Target, a universal stress protein from Verrucomicrobiota: METKQPLTSSLALNRILVPVDFSGFSSKAVRYAVRFAEQFGATLYLLYVLERSSFITGTDGVVITLPEGQMMNTTKTKLAAFAAEEIKEPVPVHTEVRIGRPYEEVINLAREMQVDLIIIATHGYTGLKHVFLGSTAELVVRHAPCPVLVVREKEHEFIAE

Starting design, a 63-residue minibinder: MKILDEIEEYLPEFDIELGAYLVETDEGELRVVFEVDAPDDFDAEEIRRRLQEMREELLRRHR

Computed backbone of the complex, before any changes:
Amino acid sequence: METKQPLTSSLALNRILVPVDFSGFSSKAVRYAVRFAEQFGATLYLLYVLERSSFITGTDGVVITLPEGQMMNTTKTKLAAFAAEEIKEPVPVHTEVRIGRPYEEVINLAREMQVDLIIIATHGYTGLKHVFLGSTAELVVRHAPCPVLVVREKEHEFIAE
Amino acid sequence: MKILDEIEEYLPEFDIELGAYLVETDEGELRVVFEVDAPDDFDAEEIRRRLQEMREELLRRHR
């Protein structure tokens, strides 16, 4: 039985990839990444993946296929605005929008940029062993070329207020 | 996937929850996955250091 995790996976953090979906879950993952970037001098890569189903809409029985270029430009603007709102600290940030399957594009970018850490958020209440990661997060963990840090969203913290 | 082993730690002074998990994929590959829940003002170097120690312990257990 072999482990694929390299011995140099000691979190020597130069490049951190954070997949985002514009939700509060991904906002928490971004905030964690910023703390690491501040202390280790890492560059952040924020990635949003447009699934091909996002280009299809319909109403009253009419199916409309949205132009890919327009969707890309709108999404790039939205991601840039999200990054500007979430990241006030003077850390290096790159934003990227890709089209494809979310987990595949996360893995592709991680390999292309030689990312040292992927930080992902889960929707789970009780952590990895009690709540299965979403299918994207599970596939990222399975295929990642680098360590994965899961940021948990605790639901009962919101209820306690 | 299934979790083969784990280390979980709660640091009550800082309200930090940490986890390190040894995971086996359906293809039989091993991964170490980290989990963290911490306040926004956490010290990233302390978390990194503790996670590294937990990873080393998991690997020692399964050499």
């Amino acid at each position: 039985m072999e482990t694929k995790q390299p011995l140099t996976s000691s979190l020597a953090l130069n490049r951190i990839l954070v997949p985002v979906d514009f939700s509060g879950f991904s906002s928490k993952a971004v905030r964690y990444a910023v703390r690491f970037a501040e202390q280790f001098g890492a560059t952040l890569y924020l990635l949003y993946v447009l699934e091909r189903s996002s280009f299809i809409t319909g109403t009253d029985g009419v199916v409309i296929t949205l132009p890919e270029g327009q969707m890309m430009n709108t999404t790039k603007t939205k991601l840039a605005a999200f990054a500007a709102e979430e990241i006030k600290e003077p850390v290096p940030v790159h934003t990227e929008v890709r089209i494809g399957r979310p987990y595949e594009e996360v893995i592709n970018l991680a390999r292309e940029m030689q990312v040292d850490l992927i930080i992902i958020a889960t929707h789970g209440y009780t952590g990895l062993k009690h709540v299965f990661l979403g299918s994207t997060a599970e596939l990222v963990v399975r295929h990642a070329p680098c360590p994965v840090l899961v940021v948990r969203e605790k639901e009962h913290e919101f209820i306690a207020e | 996937m299934k979790i083969l082993d784990e280390i979980e730690e709660y640091l009550p002074e800082f309200d930090i929850e940490l986890g390190a998990y040894l995971v086996e994929t359906d293809e039989g590959e091993l991964r170490v996955v980290f989990e963290v829940d911490a306040p926004d003002d956490f010290d990233a170097e302390e978390i990194r250091r503790r996670l590294q120690e937990m990873r080393e312990e998991l690997l020692r257990r399964h050499r």

The site centers on the target strand V148–R152, which pairs with the binder's third strand through backbone hydrogen bonds. On one side, the binder's helix and the loop before it meet target Y32, R35, F36, Q39, F40 and L11. On the other, its sheet reaches target L128, K129, V141 and R142. All structures and outcomes here are computed rather than measured, with binding judged from models of the complex.

Suppose the substitutions E6L and E35A are made in the binder. What happens to predicted binding? Probably very little. In the first strand, L6 gives up a salt bridge to target K129. In the third, A35 loses its hold on target G127, L128 and R152, and binder V36 loses a backbone hydrogen bond to R152. Neither glutamate seems essential, and the starting design remains the running best.

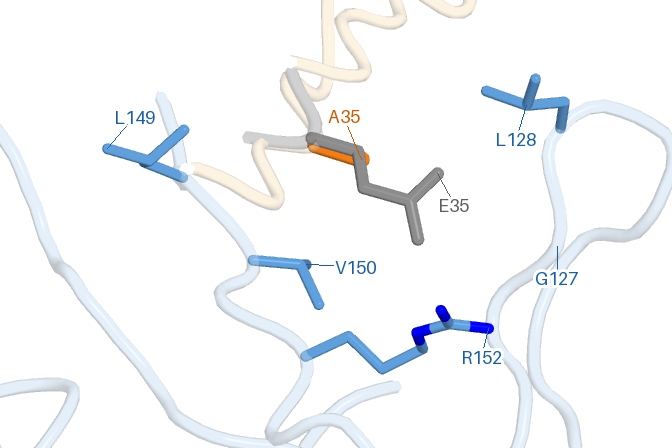
E35A beside target G127, L128 and R152, with the old side chain gray, the new one orange and target residues blue. Each close-up shows one of several predicted models, with close polar atoms joined by dashes; only those that persist from model to model count as bonds in the text.

Is predicted binding lower or higher after M1D? Lower. The binder's terminal methionine lies against target V141 and R142. Aspartate forms a salt bridge with R142 but leaves V141, so the charge pair apparently cannot replace the nonpolar contact. The methionine stays.

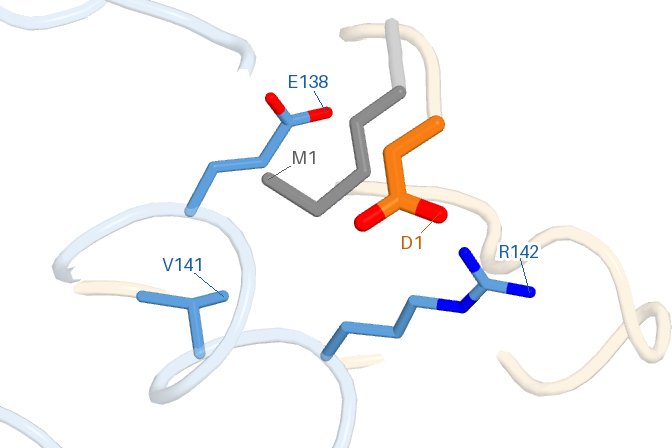
M1D with target E138, V141 and R142.

What does L51M do to predicted affinity? It raises it. In the binder's helix, leucine only grazes target L11 and L149, whereas the longer, more flexible methionine settles against L11. Binder V36, A38 and I47 also gain contacts with target V151, Y32 and F36, respectively, though E6 and F34 lose some packing. A snugger nonpolar fit is the likely cause, and this design becomes the running best.

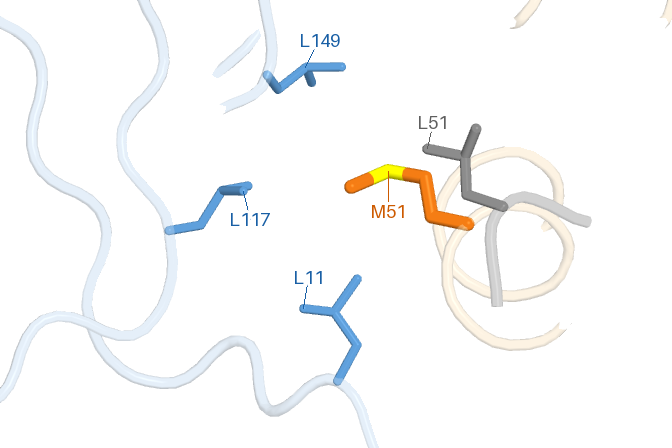
L51M with target L11, L117 and L149.

If E35Q and A44L are introduced together, how does binding respond? It is predicted to weaken greatly. Binder E35 engages target G127, L128 and R152, while A44, in the binder's helix, nestles against target R35, F36 and Q39. The variant cannot be placed reliably on the target, so this trial cannot apportion the blame. Both substitutions are dropped.

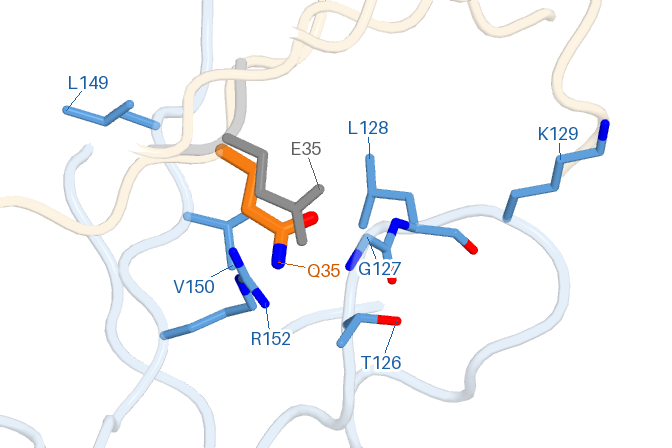
E35Q with target G127, L128 and R152.

Does modelled binding fall or rise with F34M? It falls sharply. Binder F34 sits in the paired strand, its ring against target P147 and L149. Methionine preserves the backbone hydrogen bonds to target V148 and V150 but loses both side-chain contacts. Strand pairing alone seems insufficient, and the ring is kept.

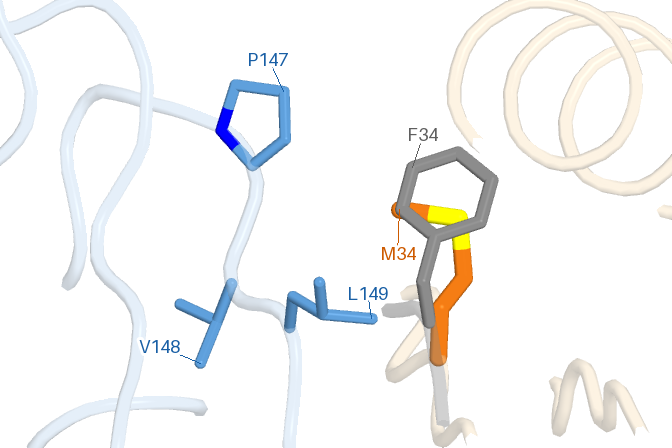
F34M with target P147, V148 and L149.

And what does D41S do to predicted affinity? It reduces it. The backbone of D41, in the loop before the binder's helix, hydrogen-bonds to target R35, which serine hardly reaches. Aspartate may help shape the loop or suit the nearby positive charge, and it stays.

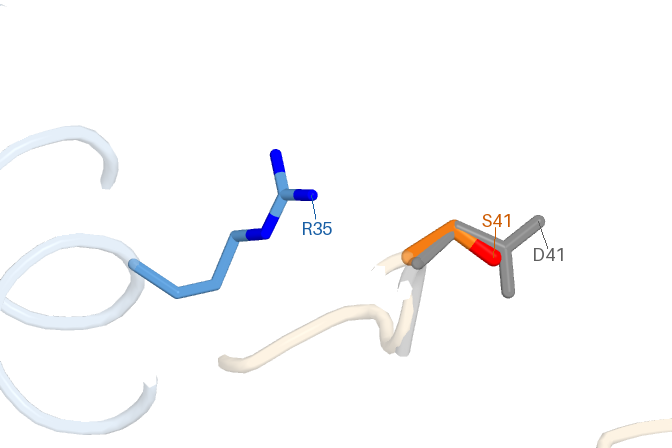
D41S with target R35.

Suppose E8N goes into the binder's first strand. What becomes of binding? Little change is predicted. Glutamate touches target K129 and forms a salt bridge with it, while asparagine has no lasting partner. This charge pair appears dispensable, and the running best stands.

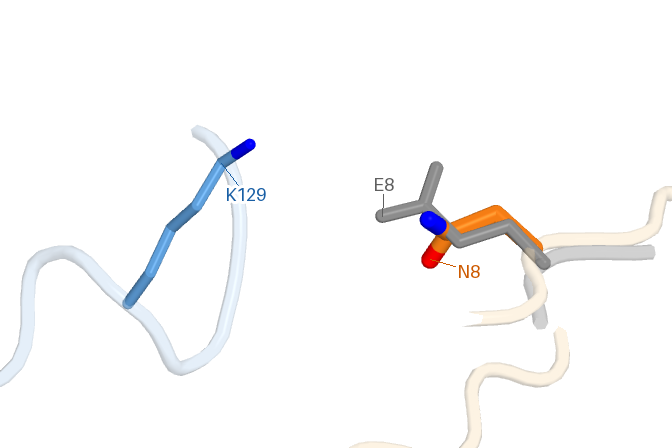
E8N with target K129.

Is predicted binding weaker or stronger after F34W? Neither; it is essentially the same. Tryptophan retains the strand pairing and the contact with target P147, though not with L149, and elsewhere some contacts come and others go. A larger ring seems tolerated without advantage, so F34 remains.

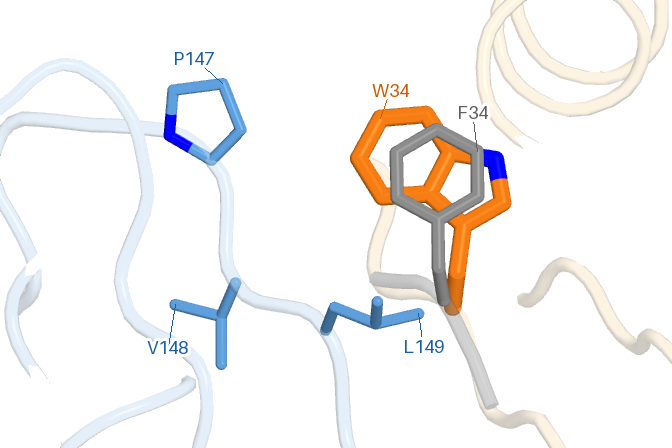
F34W with target P147, V148 and L149.

How do D37Y and A44I together affect predicted affinity? They reduce it greatly. Binder D37 ends the paired strand against target K154, and A44 faces target R35, F36 and Q39. Both substitutions add bulk, but no trustworthy binding arrangement emerges and their effects cannot be separated. Neither is kept.

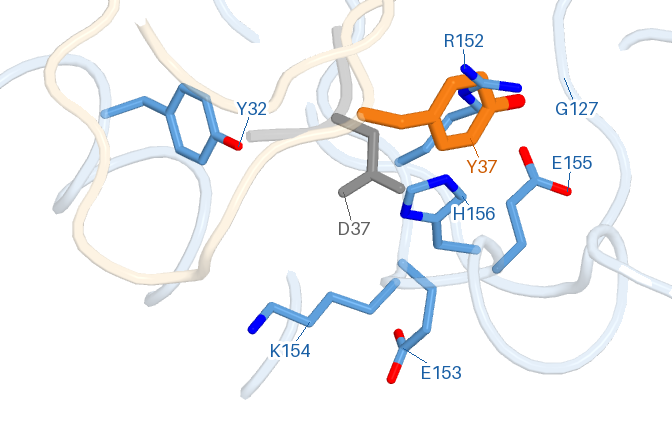
D37Y near target R152 and K154, with the variant laid onto the earlier design's pose.

Suppose A44Y is introduced alone. What happens to binding? It is expected to weaken greatly. Again the model finds no dependable placement. Alanine lets the binder's helix approach target R35, F36 and Q39 closely, and a rigid ring probably cannot fit there. The substitution is set aside.

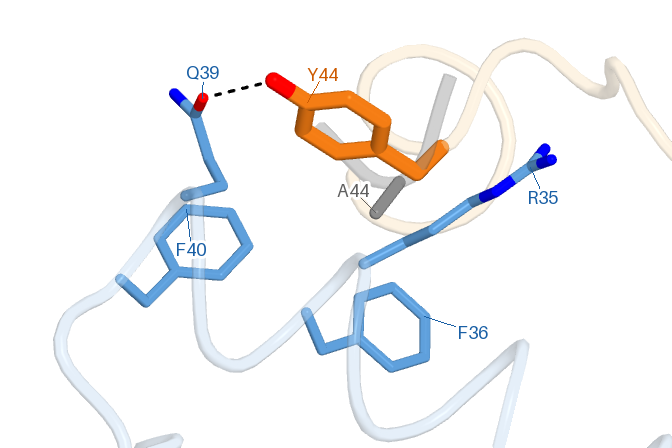
A44Y with target R35, F36, Q39 and F40.

Is predicted binding lower or higher with A44V? Much lower. Valine touches the same target residues plus F40, but loses the backbone hydrogen bond to Q39. Binder A38, D43 and I47 also lose contacts with target Y32, Q39 and F36, respectively. A branched side chain may wedge the helices apart, costing more than it adds. A44 stays.

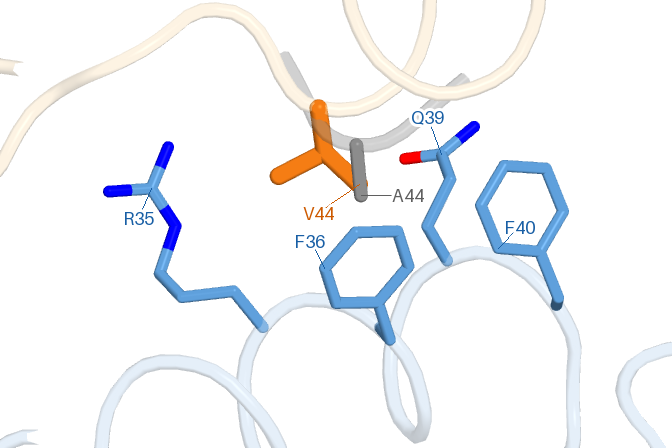
A44V with target R35, F36, Q39 and F40.

What do E29R and R48F do to predicted affinity? They raise it. Binder position 29, in the third strand, has no steady partner before or after. In the helix, R48 touches target L13 and F40, and phenylalanine extends that reach to L11 and F36. An aromatic ring suits this hydrophobic patch and plausibly explains the gain, though no trial isolates it. Both substitutions join the running best.

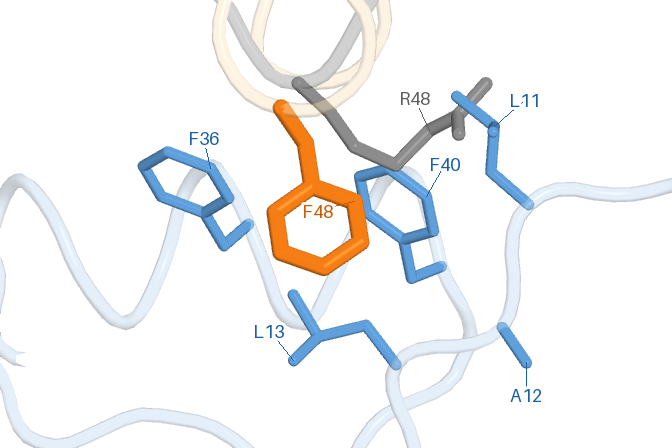
R48F with target L11, L13, F36 and F40.

Suppose A38V is made just past the binder's paired strand. How does binding fare? It is predicted to weaken sharply. Alanine rests against target Y32 and makes backbone hydrogen bonds to Y32 and K154. Valine instead meets target K28, V151 and R152, and the whole binder shifts. Branching probably disturbs the close fit at Y32, so alanine remains.

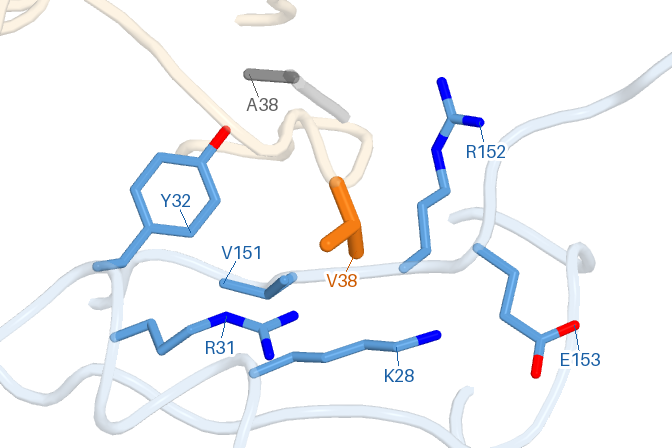
A38V with target K28, Y32, V151 and R152, the old binder laid onto the new pose.

Is predicted binding lower or higher when F34Y accompanies A38V? Lower than the running best, though less severely than with A38V alone. Binder Y34 keeps the strand pairing and the contact with target L149, while V38 again abandons target Y32 for K28 and R152. The contacts do not explain the milder loss. Neither substitution is carried forward.

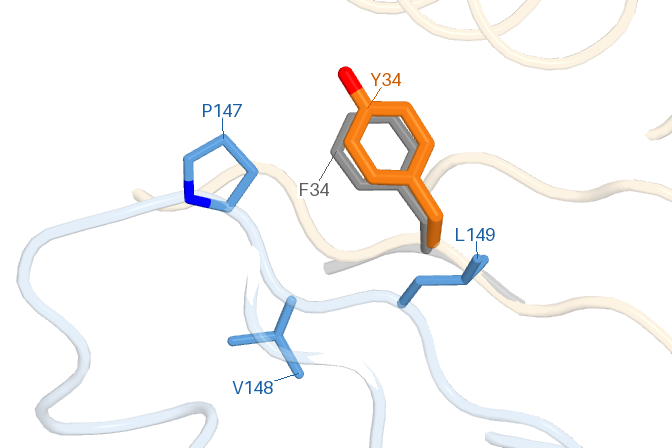
F34Y with target P147, V148 and L149.

What does R31N do to predicted affinity? It raises it. In the binder's third strand, arginine hydrogen-bonds to the backbone of target R142, while the shorter asparagine bonds to that of C146. The binder shifts, and its D26 gains a backbone hydrogen bond with R142 and contact with R142 and H143, although M1 and D41 lose contacts. Shortening the side chain may let the D26 loop draw closer. This becomes the running best.

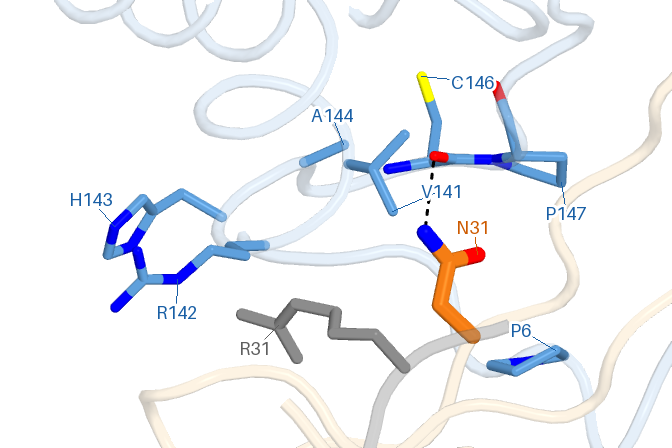
R31N with target R142, H143 and C146.

Suppose E35Q and A44K are introduced. What happens to binding? Probably little, by prediction. Binder Q35 lets go of target G127 and L128 but hydrogen-bonds to R152. K44 leaves target F36 and lies along R31, Y32 and R35. Position 44 can therefore take a long residue, perhaps because unbranched lysine bends aside, or because the binder now sits differently. The running best is unchanged.

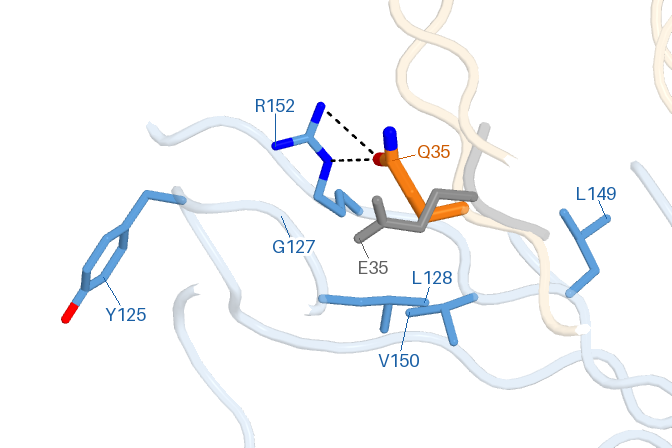
E35Q with target G127, L128 and R152.

The overall best carries E29R, R31N, R48F and L51M, and is predicted to bind far better than the start, with a confidently modelled interface: MKILDEIEEYLPEFDIELGAYLVETDEGRLNVVFEVDAPDDFDAEEIFRRMQEMREELLRRHR

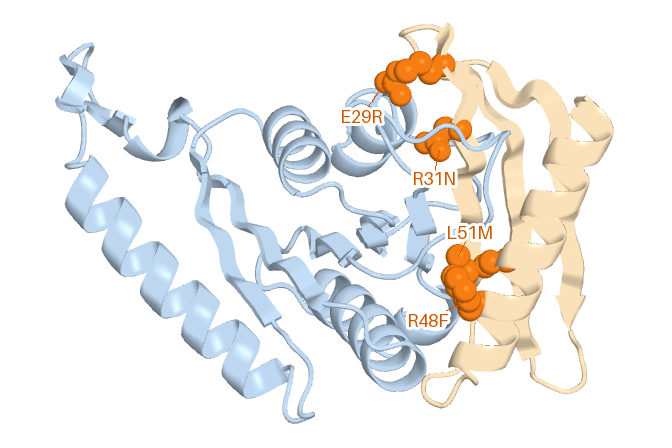
The final complex, with the target pale blue, the binder pale orange and side chains that differ from the start as orange spheres.

The predictions favor a binder whose positions 34 and 36 pair with target V148–R152, with an aromatic ring at 34 beside target P147 and L149. They favor hydrophobic side chains facing the patch around target L11, namely methionine at 51 and probably phenylalanine at 48. Near target V141–C146, methionine at 1 and a short polar residue at 31 do best. Toward target Y32, R35 and F36, the models prefer alanine at 38 and aspartate at 41, and accept alanine at 44, or lysine in the one setting tried. The changes to avoid are branching at 38, branched or aromatic side chains at 44, loss of the ring at 34, and an acid at 1. Individual salt bridges from binder positions 6, 8 and 35 appear to matter little.